# Side-chain changes in a minibinder against a DUF1889 family protein

The target is a DUF1889 family protein from Gammaproteobacteria.

Target sequence: KQRGLKLARNRGYFRPSLGEGIRLELEIPKNISTYEKYDVVIAAYLTSRDMDIVDGIRSVNSIIYLPWLEEDGKRWLSTWSPKTVGSSSWVVSKPLLPAPIEAGIVQLGRSINMSTGLSHYSDKDMAKRIFSDLRKQGHTATAEAIRQFAVNNGWEPKRAQELADFAEKYMV

Starting binder sequence: MSRKRRYAVDAEAFFELEGRTRYLGPKPRKNLSKHRSEILADIVELALDILKFIKKEEEEEEE

Predicted structure:
């Protein structure tokens, strides 16, 4: 039984006994290495921005989020539709994305180099053409709806945010 | 892509459901620094309880 646990909150190191094979570490978000391997990460009372850091961890089996304020949790809940624990009444509507826009994002994700995202001119030009054509056809969407769809369709969180920021110029 | 499992926990509701009285209470007051070690201990205990709860549910689903 091997478990890597990380609590993301204020420094104030606490080392409870967890039994054999279990190690609990307490860390703040800026010190988290996205390349370390964890079994479970518990994100206690993190803001939505800090949750992007946790979502960037490459090797983790489970992420457990404890929002401090209900509003802090809405973005993450709508993005991932996680399993809720504790009989929560959290109701979060998912922003709608018109099917043609979804198809454009899928097409772009299959055509660009995801390691560089939209920094290469040809990938950026392709994105510009796709979103401009969608806008000319009368399709619009919020940046957040685009980001949420992208992360759920294979985009790394950072690239999904870059896509959303870029698309905002053409879809608002 | 990896199959990350994601959970969102309402700590206040979770502790009430489990019949426990140890909870951080409502949103922070001005005196949070006075109770910092107790708050951290409660967060660690909450994390351990959540892990036990999730593990139990996963074992039941694998039947």
């Amino acid at each position: 039984k091997q478990r890597g646990l990380k609590l993301a909150r204020n420094r104030g190191y606490f080392r409870p006994s967890l039994g054999e094979g279990i190690r609990l570490e307490l860390e703040i978000p800026k010190n988290i290495s996205t390349y370390e391997k964890y079994d479970v990460v518990i994100a206690a009372y993190l803001t939505s921005r800090d949750m992007d850091i946790v979502d960037g961890i490459r090797s983790v089996n489970s992420i457990i989020y404890l929002p401090w304020l209900e509003e802090d949790g809405k973005r993450w809940l709508s993005t991932w539709s996680p399993k809720t624990v504790g009989s929560s009444s959290w109701v979060v509507s998912k922003p709608l994305l018109p099917a043609p826009i979804e198809a454009g994002i899928v097409q772009l994700g299959r055509s660009i180099n995801m390691s560089t995202g939209l920094s290469h001119y040809s990938d950026k030009d392709m994105a510009k053409r796709i979103f401009s054509d969608l806008r000319k056809q009368g399709h619009t969407a919020t940046a957040e709806a685009i980001r949420q769809f992208a992360v759920n369709n294979g985009w790394e969180p950072k690239r999904a945010q870059e896509l959303a920021d870029f698309a905002e110029k053409y879809m608002v | 892509m990896s199959r990350k499992r994601r959970y969102a926990v309402d700590a206040e509701a979770f502790f009430e459901l489990e019949g426990r009285t140890r909870y951080l209470g409502p949103k922070p007051r001005k005196n949070l620094s006075k109770h910092r070690s107790e708050i951290l201990a409660d967060i660690v205990e909450l994390a351990l309880d959540i892990l036990k709860f999730i593990k139990k549910e996963e074992e039941e689903e694998e039947e």

All structures here are modelled, and their effects on binding are predicted, not measured.

## The binder's first strand and nearby loops

Our model estimates that the binder changes K4L+R6L+P28I diminish binding relative to the starting design, our baseline. There, K4 hydrogen-bonds to the backbone of target D55 and I57, R6 forms a salt bridge with target D55, and P28 rests on target W68. Leucine cannot supply those polar side-chain interactions, a plausible cost, although the variant has no reliable placement to inspect.

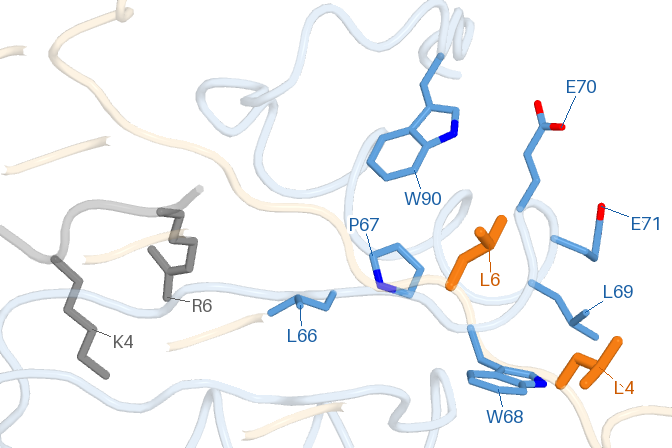
R6L and K4L, with the variant laid onto the earlier design's pose near target L66, W68 and W90; old side chains are gray, new ones orange and target residues blue. These views use one predicted model apiece and draw its polar contacts as dashes; a bond that most other predictions lack is treated as absent in the text.

For D10L+L24R+I43F+A47R, predicted binding moves downward. The new arrangement is uncertain, but in the baseline, loop residue D10 lies against target S88 and W90 and helix residue A47 against target I42. An arginine at 47 would bring bulk and charge to a nonpolar contact.

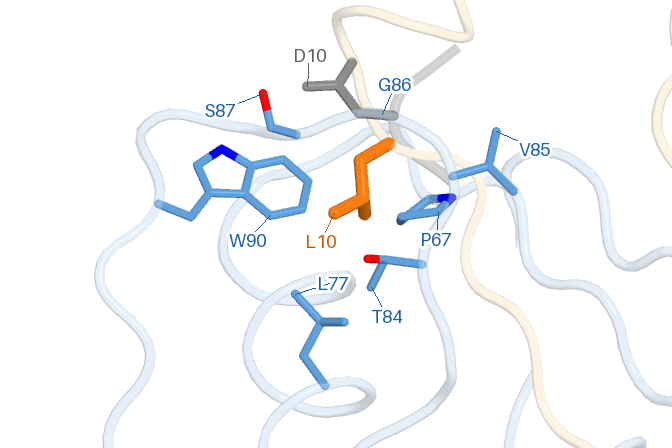
D10L beside target V85, G86, S87 and W90.

Variant K4R+F15Y+L32M gives about the same predicted affinity as the baseline. R4 keeps lysine's charge and hydrogen bonds and also reaches target I63, while positions 15 and 32 make no lasting contact. Packing on target Y45, W68 and L18 is lost elsewhere, and the baseline stays.

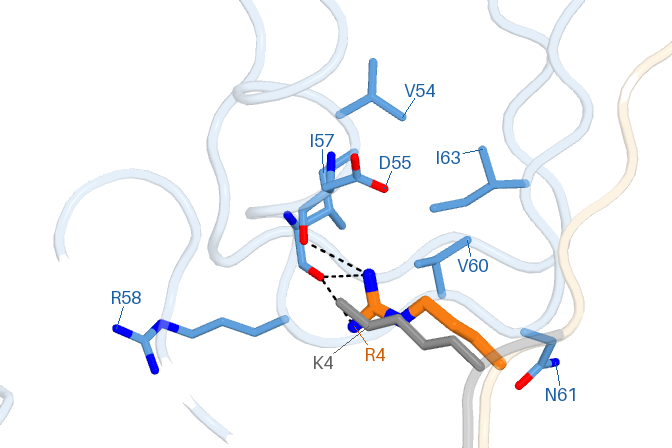
K4R among target D55, I57, V60 and I63.

D10G+L17P+L48F+E61H is predicted to be an impaired binder. It removes the side chain that meets target S88 and W90, puts proline in the second strand, enlarges the residue against target L18 and gives up E61's salt bridge to target K83. Any of these could matter, and no dependable pose emerges to distinguish them.

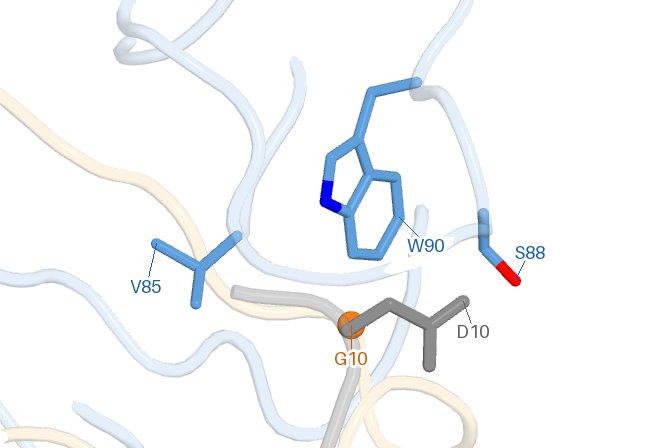
D10G near target V85, S88 and W90.

## The helix and strand along the target's sheet

The model estimates that A11R+I50H+L51F+E57M weakens binding. In the baseline's helix, I50 lies on target I64 and L66, L51 meets target L5, V40 and I42, and E57 pairs with target K83. Polar histidine may suit that oily surface poorly, and methionine cannot form the salt bridge, but the variant's position is unresolved.

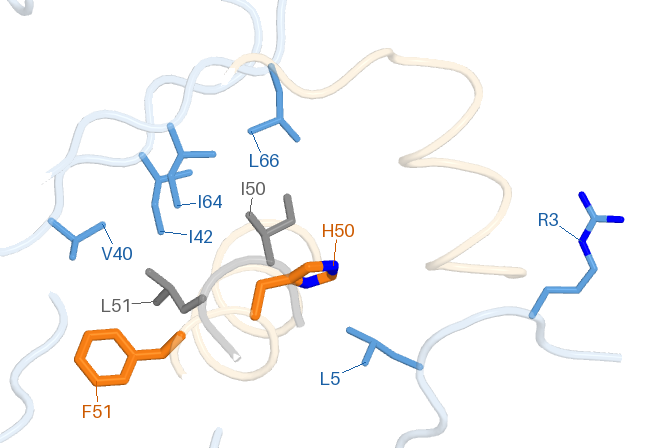
L51F and I50H facing target V40, I42, I64 and L66.

With R6Y+A8L+F14P+K27P, the predicted direction is downward. R6Y removes the charge that pairs with target D55. F14P removes a ring from target V85, and the other changes alter side chains touching target P82, W90 and W68. Without a trustworthy model of the complex, their effects cannot be separated.

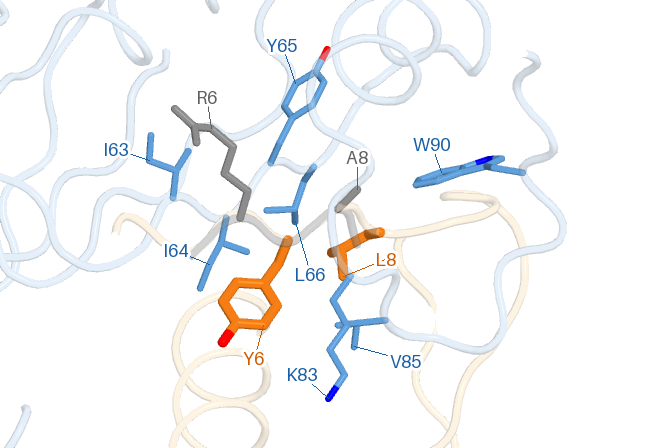
R6Y and A8L, with the variant laid onto the earlier design's pose near target Y65, K83, V85 and W90.

V9I+L24Q+K55I comes out at roughly predicted parity. I9 keeps its backbone hydrogen bond to target Y65 and adds packing on target I64, but Q24 leaves target Y45, and position 55 stays clear of the interface. The binder shifts and its L51 loses target I42. Gains and losses may cancel, and nothing is carried forward.

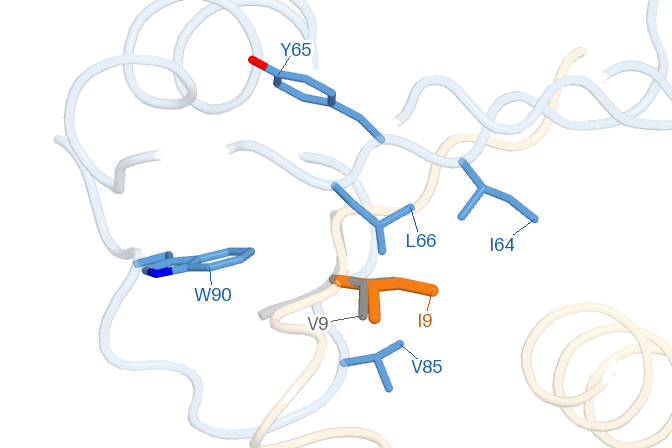
V9I beside target I64, Y65 and V85.

F15Y+L48K+I50M+E57D is predicted to be an improved binder. M50 keeps target I64 and trades L66 for V85, a reach that suits its flexible, nonpolar side chain. D57 preserves the salt bridge and also packs against target K83, while K48 still touches target L18 and Y15 makes no stable contact. Elsewhere, binder I54 gains target V40. No single change can claim the credit, and all four enter the baseline.

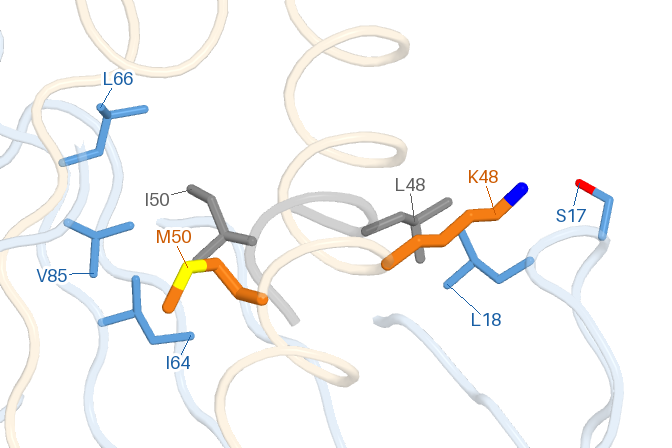
I50M and L48K with target L18, I64, L66 and V85.

Our model estimates that R6Y+A8L+I39V+M50V reduces binding. In a shifted pose, L8 reaches further into the target pocket lined by Y65, P67, W76, L77 and W90. Y6 still lies against target W76, W80 and P82 but loses the D55 salt bridge. The shorter V50 gives up target V85, and V39 no longer grazes target Y45. These losses may outweigh the fuller pocket.

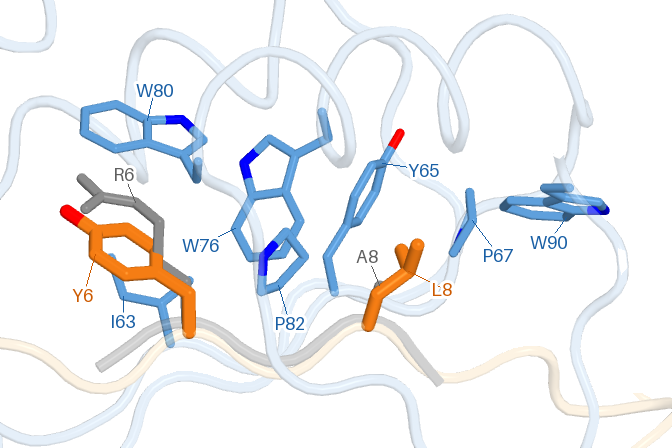
A8L and R6Y among target Y65, P67, W76, W80 and W90.

## The loops near target W68 and the helix face

For A11P+K27P+F53I, predicted binding moves upward, and all three changes join the baseline. A11 only brushed target L66, whereas P11 sits against the target's P67–E70 stretch and W90. P27 rests on target Y45 and W68, where lysine hardly made contact. Proline stiffens loops and fits well against aromatic rings, which may offset I53's looser contact with target V85 and binder D10's new proximity to the like-charged target E70.

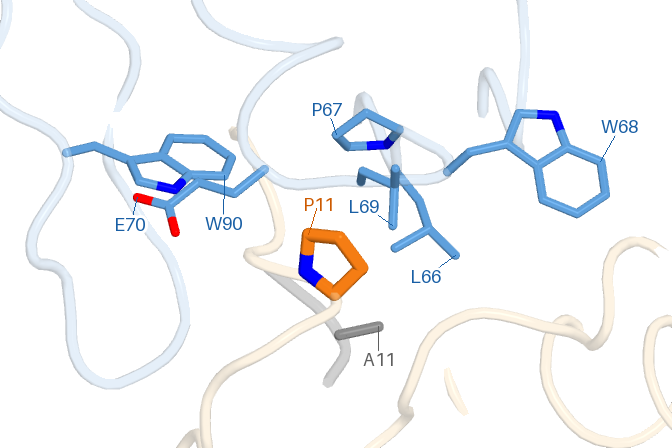
A11P near target P67, W68, E70 and W90, with the old binder laid onto the new pose.

Variant P27K+L40F+A47I+I54L brings a large loss of predicted affinity. K27 keeps target W68 but loses Y45, and L54 only skims target V40, where isoleucine packed. F40 stays on target L26, and I47 spreads onto target L18, L24 and I42. That extra contact does not rescue the variant, which also loses the backbone hydrogen bond from binder F14 to target S87.

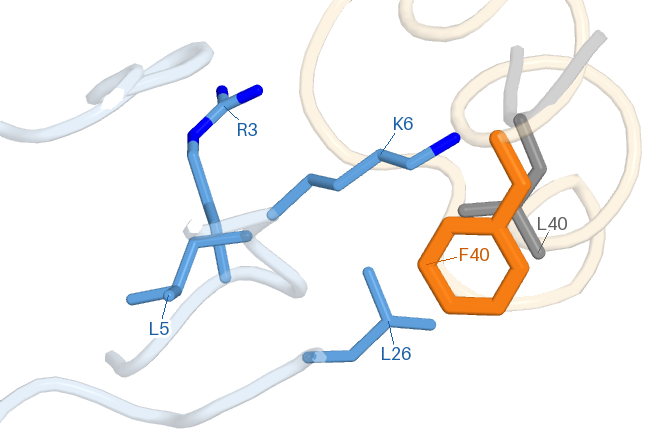
L40F near target R3, L5, K6 and L26.

P11G+L46N+A47L is predicted to be a severely impaired binder. Glycine gives up proline's packing and probably loosens the loop, and the hydrogen bond to target S87 disappears again. Polar N46 leaves target L66, while L47 packs on target L7 and I42. Once more, a larger residue at 47 accompanies a decline, though lost packing at 11 and 46 could also explain it.

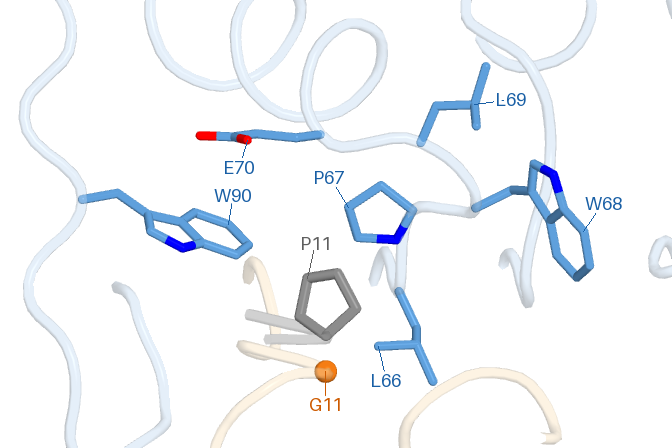
P11G beside target L66, P67, W68 and W90.

The model estimates that K4V+V9F+I54N sharply diminishes binding. V4 touches target V60 and I63 but loses the hydrogen bond to target I57. F9 broadens its packing to target I64 and V85. N54 exchanges nonpolar contact with target V40 for a hydrogen bond to target S62, perhaps a poor trade because burying an amide costs it its water partners. The S87 bond is lost here too.

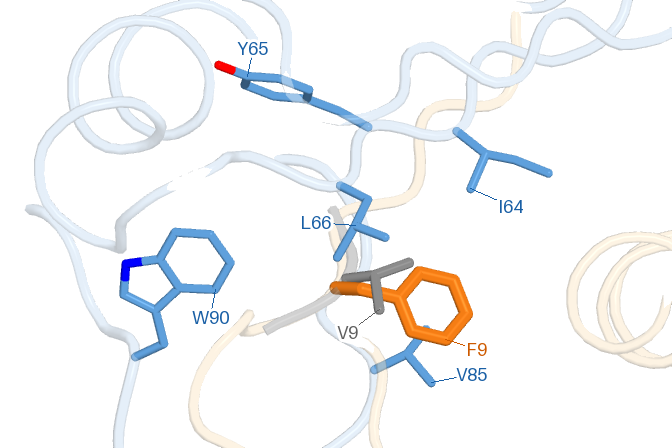
V9F against target I64, Y65, L66 and V85.

## The strand's pocket and the ends of the helix

With A8L+E18D+R36E+K52E, the predicted direction is upward, and the variant becomes the baseline. L8 keeps alanine's backbone bonds and packing and extends to target Y65 and P67. D18 and E52 make no persistent contact, and E36 just brushes target R3. Binder P28 gains target Y45 and W68, although P11 loses target P67 and W68. Filling the pocket is a plausible explanation. Both earlier A8L variants also carried R6Y, whereas this one retains the arginine.

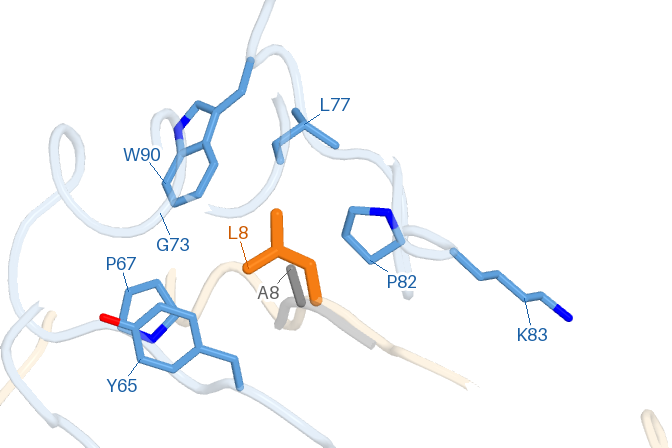
A8L surrounded by target Y65, P67, L77, P82 and W90.

E36K+I54V+E58D+E62Q produces a large predicted affinity loss. Positions 58 and 62 stay off the target, and K36 loses a marginal contact with target R3, whose charge it now shares. Valine, one carbon shorter than isoleucine, no longer packs on target V40, although binder L51 now does. Together with the leucine and asparagine variants, this suggests that isoleucine's shape matters at 54.

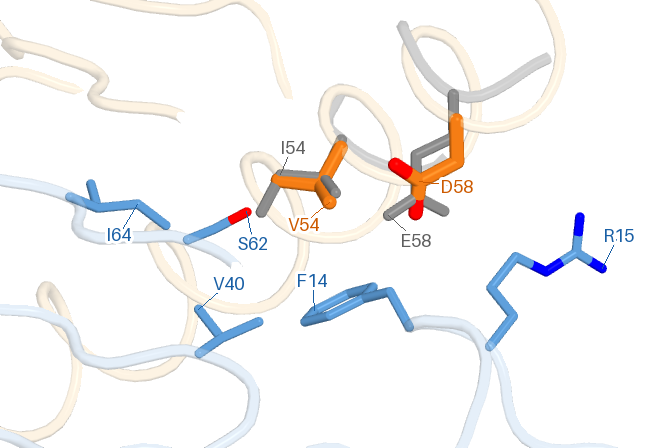
I54V and E58D near target F14, V40, S62 and I64.

The predicted verdict on K4R+R6Y+L32M+I43L is an impaired binder. R4 adds hydrogen bonds to the backbone of target D55 and R58, M32 stays off the target, and L43 exchanges target L5 for L7 and Y45. Y6 preserves the packing but forfeits the salt bridge to target D55. Since K4R and L32M appeared in an earlier neutral variant, suspicion falls on R6Y or I43L.

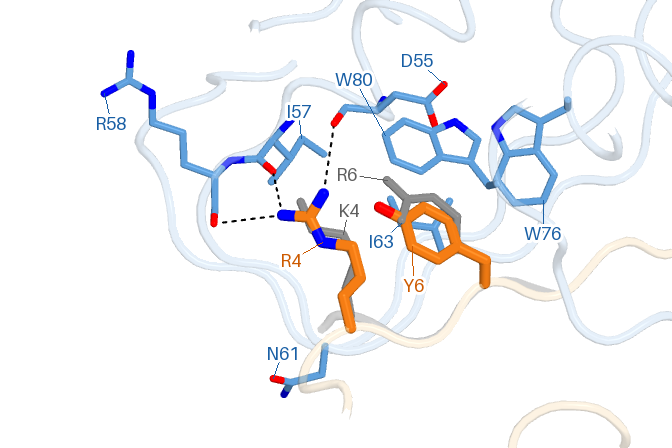
R6Y and K4R with target D55, I57, R58, W76 and W80.

Our model estimates that R6I+I43Y+A47R+K55Q greatly diminishes binding. No credible pose is found, so only the baseline offers clues. Isoleucine at 6 cannot pair with target D55, tyrosine at 43 may crowd target L5 and A44, and arginine at 47 would put charge beside target I42. K55 had only a glancing contact with target P16.

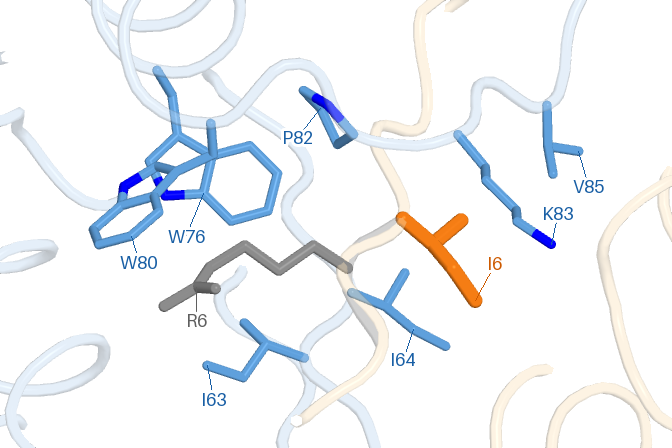
R6I near target W76, W80, P82 and K83.

For R5L+L32I+E36D+M50K, predicted binding moves steeply downward. L5 on the binder keeps its backbone bonds to target N61 and I63, I32 grazes target R9 and Y13, and D36 gains a hydrogen bond to target Y45. K50, however, loses methionine's packing on target I64 and V85, plausibly because its charge is unsuited to that surface. The binder shifts, and its F14 loses the bond to target S87.

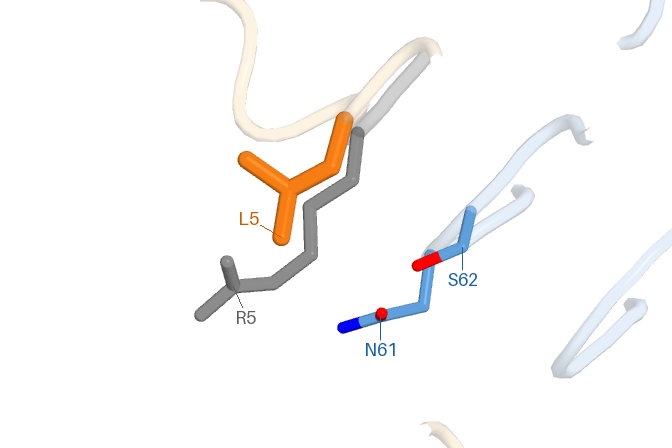
R5L beside target N61 and S62.

## The resulting interface

The best design is the baseline established by A8L+E18D+R36E+K52E, which also carries F15Y+L48K+I50M+E57D and A11P+K27P+F53I. It is predicted to bind far better than the start, with a confidently modelled interface.

Final binder sequence: MSRKRRYLVDPEAFYELDGRTRYLGPPPRKNLSKHESEILADIVELAKDMLEIIKKDEEEEEE

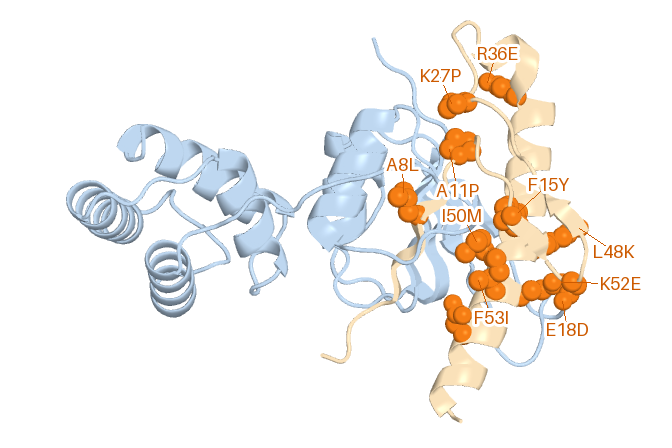
The whole final complex, with the target pale blue, the binder pale orange and side chains that differ from the start as orange spheres.

Because changes always came in groups, preferences at individual positions are inferences. The predictions favor a binder strand, residues 5–9, that hydrogen-bonds to the backbone of target N61, I63 and Y65 on one side and K83 and V85 on the other. Along it, they favor arginine at 6, which both pairs with target D55 and lies against W76 and W80, and leucine at 8 to fill the neighboring pocket. Just before the strand, either lysine or arginine at 4 supplies hydrogen bonding to the target backbone.

In the loops, the predictions favor prolines at 11, beside target L66, and at 27 and 28, against target Y45 and W68, along with an intact backbone bond from binder F14 to target S87. On the helix, they favor isoleucine at 43 against target L5 and A44, a small alanine at 47, methionine at 50 over target I64 and V85, isoleucine at 54 on target V40, and an acidic residue at 57 for target K83.

They argue against removing the charge at 6, enlarging 47, making 50 polar or reshaping 54. Extra contacts elsewhere do not appear to compensate for disturbing these positions.